# Mutating a nanobody against an L,D-TPase catalytic domain-containing protein

The target is an L,D-TPase catalytic domain-containing protein from Hyphomicrobiaceae, possibly just one domain of it.

Target sequence: MRYRRSTPNRSASTQSSPRQSNSKKWVGGPKPKISAAAPSTVRFRSKYKKGTIVIDTSRRRLFYVLSGTKAYNYPIAVGRAGFQWTGQKRITNVKNWPTWRPPAEMRKRQPKLPVVMSGGIYNPLGAKALYLGSTLYRIHGTSNAKSIGTASSSGCFRMHNKHVVHLAQRAGIGTRVVVLRKLPKSIAASIKGNKNRKNS

Starting nanobody, numbered sequentially rather than by an antibody scheme: EVQLVESGGGLVQPGGSLRLSCAASGRTLSKYDVGWFRQAPGQEREFVALILSSGGDADYSDSAKGRFTISRDNAKNTVYLQMNSLKPEDTGVYFCAAEYQRKGSSTYWGQGTQVTVSS

All structures and binding effects described here are computer predictions, not laboratory measurements.

## R102->Y and S106->N

Both mutations lie in the binder's CDR3. R102 rests against the target's R170, A171 and G172 and hydrogen-bonds to the backbone of I173, while S106 bonds to the backbone of target N96.

Next to the baseline (the best design so far, here the starting one), this variant is predicted to bind far worse and is set aside. N106 keeps the bond to N96, but Y102 finds no steady contact, and binder K103 settles against target Q169, R170 and A171 instead. Losing the arginine is the likelier cause, although the pair cannot be separated.

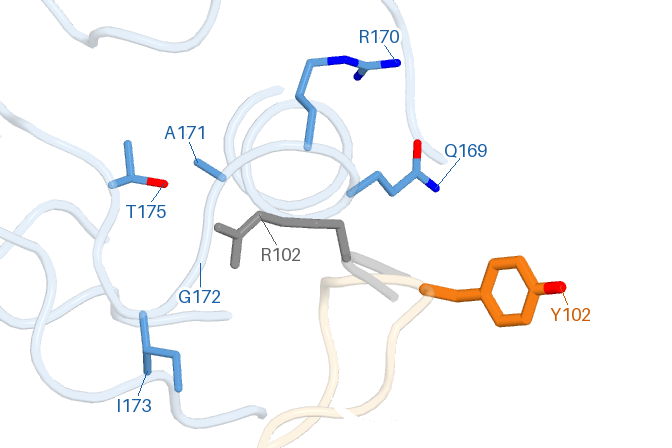
R102->Y beside target residues Q169 to I173 and T175, with the old side chain gray, the new one orange and the target's residues blue. Only one of the repeated predictions is pictured each time, with dashes for its possible hydrogen bonds; the description keeps to bonds found in a majority of the models.

## R102->L and T107->Y

Binder R102 now becomes leucine, and T107, also in CDR3, becomes tyrosine. The threonine hydrogen-bonds to target N93 and the V94 backbone, pairs its own backbone with V94, and leans on I173.

With these mutations, predicted affinity falls sharply, so neither is kept. The model cannot place the binder reliably. Leucine lacks arginine's hydrogen-bond donors and tyrosine may crowd the target's strand, so either could be responsible.

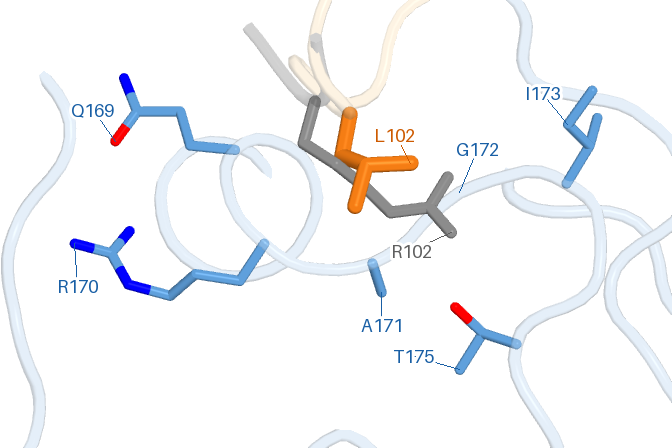
R102->L near target Q169 to I173, with the variant overlaid on the baseline's pose.

## G35->M

G35, in the binder's CDR1, only grazes target I173.

Our model suggests that G35->M severely hinders recognition of the target, and the glycine stays. No convincing complex emerges. A long side chain here probably takes space needed by I173 or by the binder residues around it.

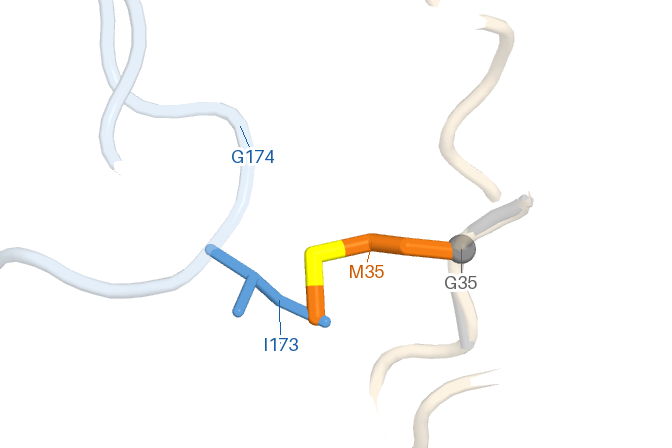
G35->M near target I173 and G174, superimposed on the baseline's pose.

## T107->H

This mutation changes only binder T107, the residue that bonds to target N93 and V94 and touches I173.

Computed for T107->H: much weaker binding, leaving the baseline as it is. Histidine still bonds to N93 and lies against N93, V94 and I173, but the hydrogen bonds to V94 disappear, as does binder S106's bond to target N96. The ring seems to push CDR3 off the strand.

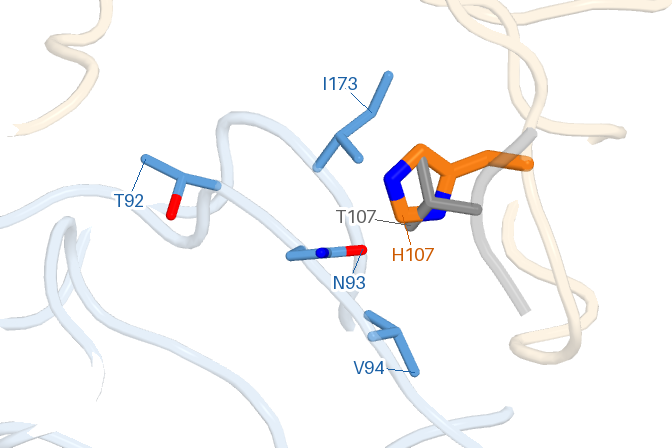
T107->H with target T92, N93, V94 and I173.

## G104->S and T107->A

G104, in the binder's CDR3, hydrogen-bonds through its backbone to target K128. It becomes serine, while binder T107, alongside target N93 and V94, shrinks to alanine.

Following these mutations, the modelled complex shows essentially unchanged binding, and they are not adopted. The S104 backbone bonds to target N96 instead. A107 gives up the threonine's side-chain contacts but retains the backbone pairing with V94. Since histidine loses that pairing, it plausibly matters more than the hydroxyl.

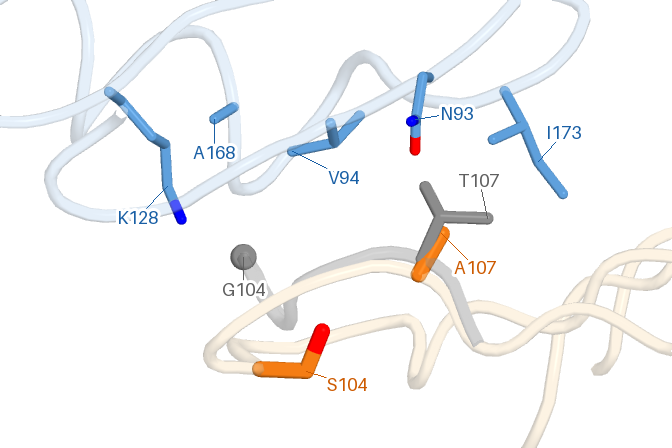
T107->A and G104->S among target N93, V94, K128, A168 and I173.

## S106->M

Binder S106 makes its hydrogen bond to the backbone of target N96.

Predicted affinity after S106->M stands far below that of the baseline, which keeps its serine. The binder has no dependable placement. Methionine cannot supply the short polar link that serine and asparagine both make, and its bulk may fit poorly against the strand.

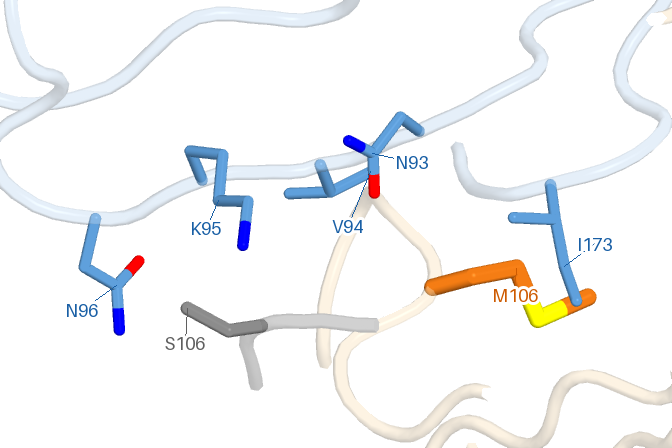
S106->M near target N93 to N96 and I173, laid over the baseline's pose.

## S105->R

S105, in the binder's CDR3, merely brushes target V94 and N96.

Next to the baseline, the S105->R variant is predicted to bind about equally well and is not taken forward. Arginine makes the same faint contacts, which suggests that this side chain points away from the interface.

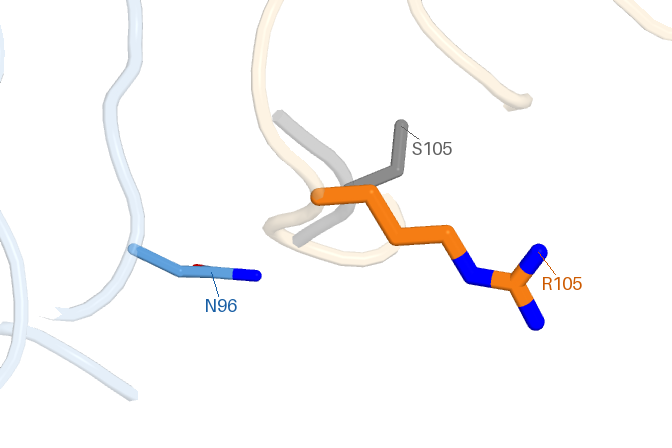
S105->R beside target N96.

## K103->R

Binder K103, also in CDR3, has only slight contact with target Q169.

With K103->R, the computed affinity stays roughly where it was, and the lysine remains. R103 has no lasting contact, while binder R102 slips off target R170 and A171. Trading one long, positive side chain for another probably matters little at the edge of the interface.

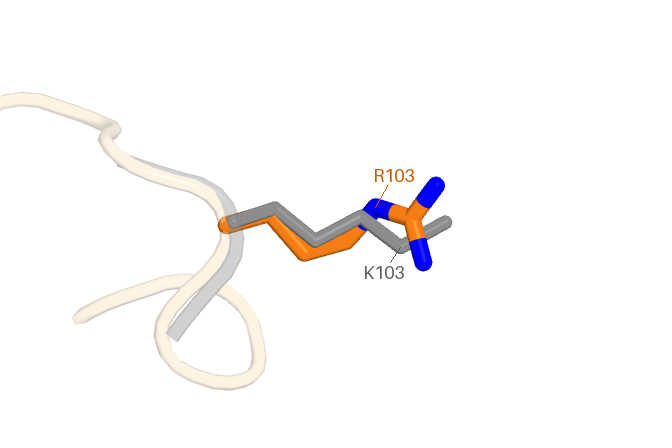
K103->R, with no target residue close enough to be drawn.

## E99->I

E99, early in the binder's CDR3, lies against target G172 and I173 and hydrogen-bonds to the I173 backbone.

Our model suggests that E99->I greatly hinders recognition of the target, so it is dropped. No trustworthy binding arrangement is found. Isoleucine might seem a good neighbour for I173, but it would leave that residue's polar backbone without this partner.

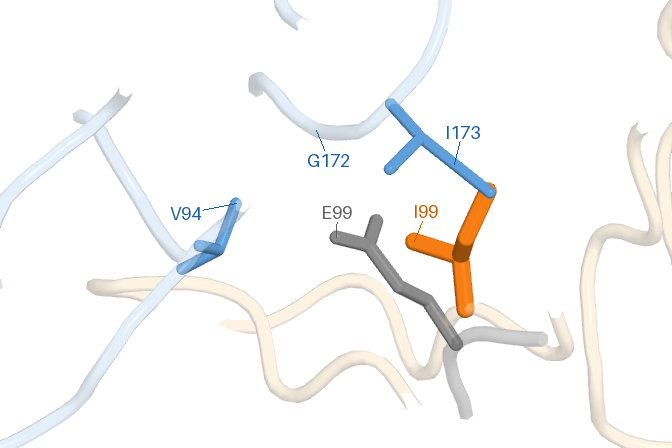
E99->I near target V94, G172 and I173, overlaid on the baseline's pose.

## D59->G

D59, in the binder's CDR2, forms a salt bridge with target R90.

Computed for D59->G: far weaker binding, so the aspartate stays. The model no longer settles on a complex. The charge pair likely anchors this side of the interface, though glycine could also loosen the binder's backbone.

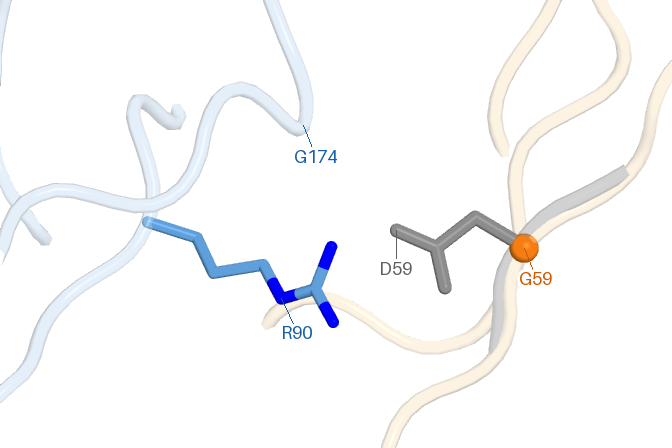
D59->G near target R90 and G174, superimposed on the baseline's pose.

## E99->W

Binder E99, which touches target G172 and bonds to the I173 backbone, now becomes tryptophan.

Following E99->W, the predicted complex shows severely impaired binding, and the baseline holds. The binder's position is again uncertain. Together with isoleucine, this suggests that a largely hydrophobic side chain cannot replace a well-placed polar tip here.

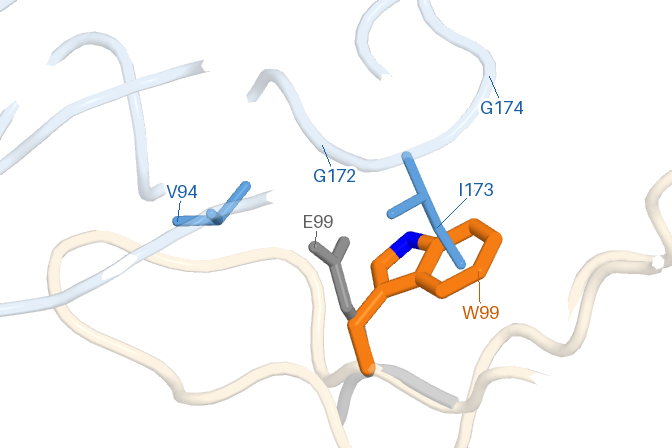
E99->W near target V94 and G172 to G174, laid over the baseline's pose.

## Q101->V

Q101, in the binder's CDR3, has no consistent contact with the target.

Predicted affinity after Q101->V stands above that of the baseline, and this variant becomes the new baseline. V101 nestles against Q169 and R170 at the end of a target helix, while binder R102 withdraws from R170, A171 and G172. A compact, branched side chain probably covers this surface with less loss of freedom than a long, flexible one.

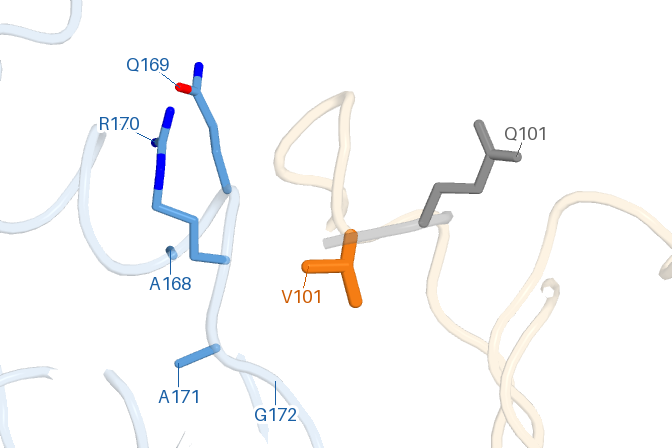
Q101->V with target A168 to G172, the previous binder overlaid on the new pose.

## G104->S and S105->R

In the baseline, which now carries V101, the backbone of binder G104 bonds to target N96 and K128. Binder S105 just skims target V94 and N96.

Next to the baseline, this variant is predicted to bind worse and is discarded. S104 keeps only faint contact, and the R105 backbone takes over the bond to N96. Binder V101 leaves the helix and S106 loses its bond to N96, which a new salt bridge from binder E44 to target K89 apparently cannot offset. Both mutations appeared earlier in neutral variants, so the cost may come from combining them or from their proximity to V101.

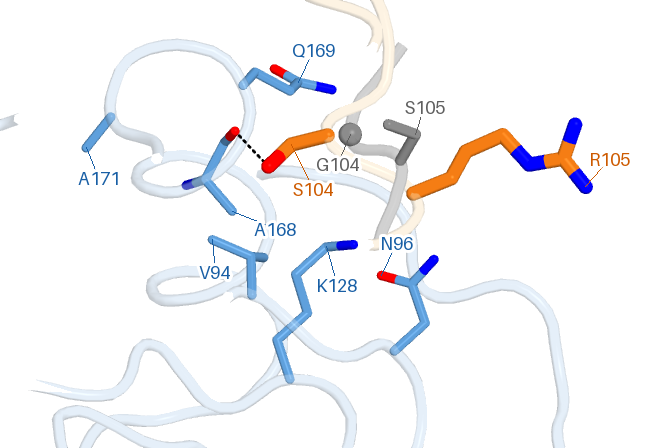
S105->R and G104->S among target V94, N96, K128, A168, Q169 and A171.

## L50->E and S106->Y

L50, in the binder's CDR2, sits against target I173, and binder S106 bonds to the target's N96 backbone.

With these mutations, modelled affinity falls steeply, and neither is retained. The binder docks differently, with E50 forming a salt bridge to target R90 and Y106 grazing I173 and G174. Either placing a charge beside I173 or adding bulk at position 106 could undo the original arrangement.

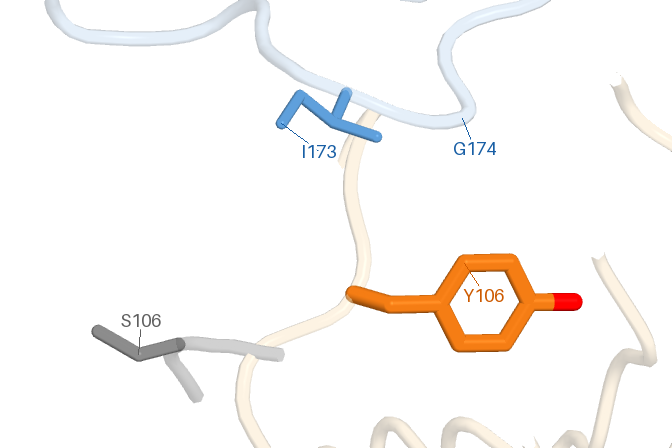
S106->Y near target I173 and G174, with the previous binder overlaid on the new pose.

## R102->M

With V101 in place, binder R102 makes only marginal contact, with target Q169.

Our model suggests that R102->M strongly hinders recognition of the target, so the arginine stays. M102 has no stable contact, binder V101 leaves target Q169 and R170, and binder T107 loses its bond to target N93. Arginine's own contacts do not explain so large an effect. It may help to shape CDR3.

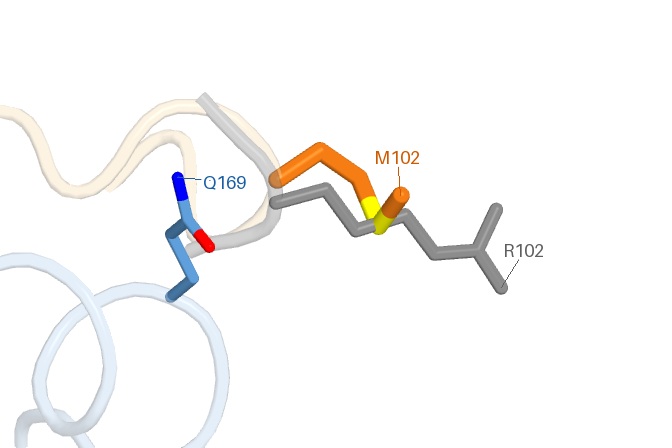
R102->M beside target Q169.

## R102->W

Binder R102, lightly touching target Q169, is here replaced by tryptophan.

Computed for R102->W: much weaker binding, and the baseline is unchanged. W102 does not engage the target, and although binder K103 reaches target Q169, the same V101 and T107 contacts vanish as with methionine. Every replacement tried here removes the positive charge and guanidinium group, which may be what the loop depends on.

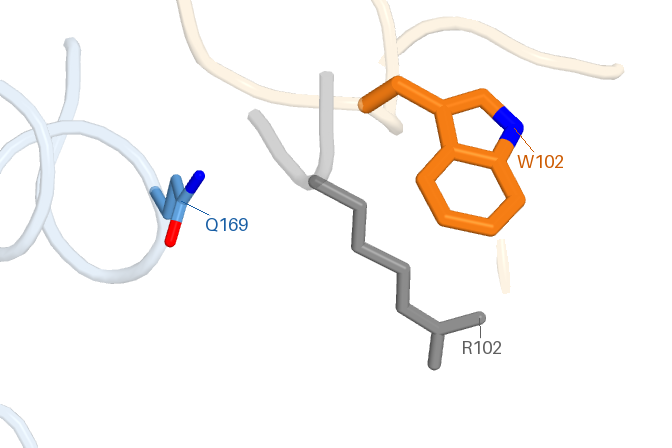
R102->W beside target Q169.

## L52->K and E99->N

L52, in the binder's CDR2, makes no steady target contact. Binder E99 currently touches target V94, G172 and I173 and bonds to the I173 backbone.

Following these mutations, the modelled complex shows improved binding, and both join V101 in the baseline. K52 remains out of contact. N99 no longer rests on V94 or G172 but preserves the hydrogen bond and packing with I173. A neutral amide may make that bond without the cost of burying a charge. However, lysine could help indirectly, and neither mutation is tested alone.

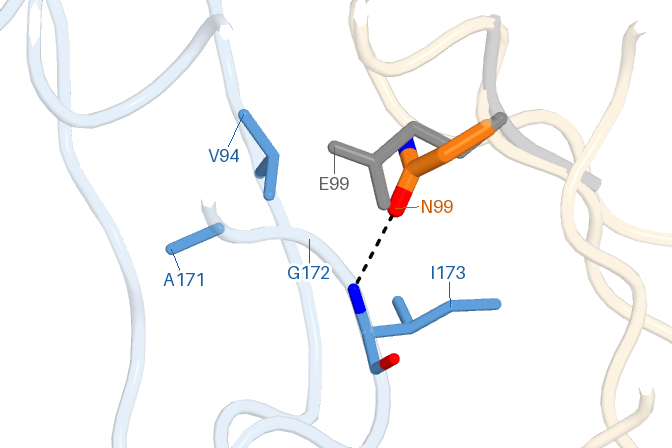
E99->N with target V94, A171, G172 and I173.

## G104->Y

Binder G104 bonds through its backbone to target N96 and K128.

Predicted affinity after G104->Y stands below that of the baseline, so the glycine is kept. Y104 retains the backbone bond to N96, bonds to the backbone of target I34, and lies against I34, K128 and V165. Yet the bond to K128 is gone, and binder V101 leaves target Q169, R170 and A171. Accommodating the ring seems to pull the loop away from more valuable contacts.

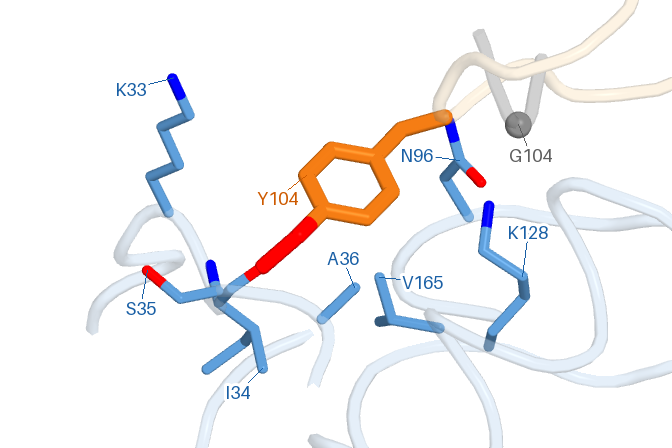
G104->Y among target K33 to A36, N96, K128 and V165.

## What the predictions favor against this target

The best design carries L52->K, E99->N and Q101->V. It is predicted to bind far better than the starting nanobody, with a confidently modelled interface.

Final sequence: EVQLVESGGGLVQPGGSLRLSCAASGRTLSKYDVGWFRQAPGQEREFVALIKSSGGDADYSDSAKGRFTISRDNAKNTVYLQMNSLKPEDTGVYFCAANYVRKGSSTYWGQGTQVTVSS

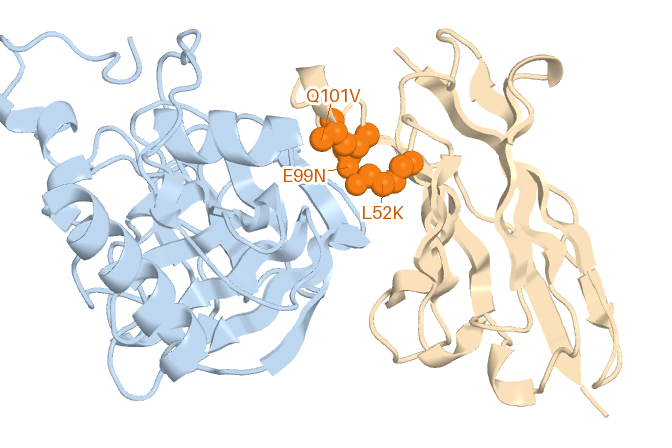
The whole final complex, with the target pale blue, the binder pale orange and the side chains that differ from the start as orange spheres.

The interface centres on target I173, which binder F37, L50, N99 and T107 surround. The predictions favor hydrophobic cover for its side chain, no added bulk at binder position 35, and a polar residue at 99 to bond to its backbone. Nearby, binder F47 lies against target R90 and G174, and an acid is favored at 59, where aspartate pairs with target R90 and R176. Binder K65 remains near the like-charged R176, a possible repulsion that no mutation tests directly.

Along the target's N93 to N96 strand, the model prefers a small residue at binder position 107 that preserves backbone pairing with V94, and a small polar one at 106 to reach N96. Binder W109 adds packing and a hydrogen bond at N93. Against target Q169 to A171, the compact valine at binder position 101 is favored, with arginine retained at 102 and glycine the safest choice at 104. Positions 103 and 105 each tolerate arginine as a single mutation.

The changes to avoid are hydrophobic residues at 99, loss of D59 or R102, and large side chains at 35, 104, 106 or 107, even when they bring new contacts of their own.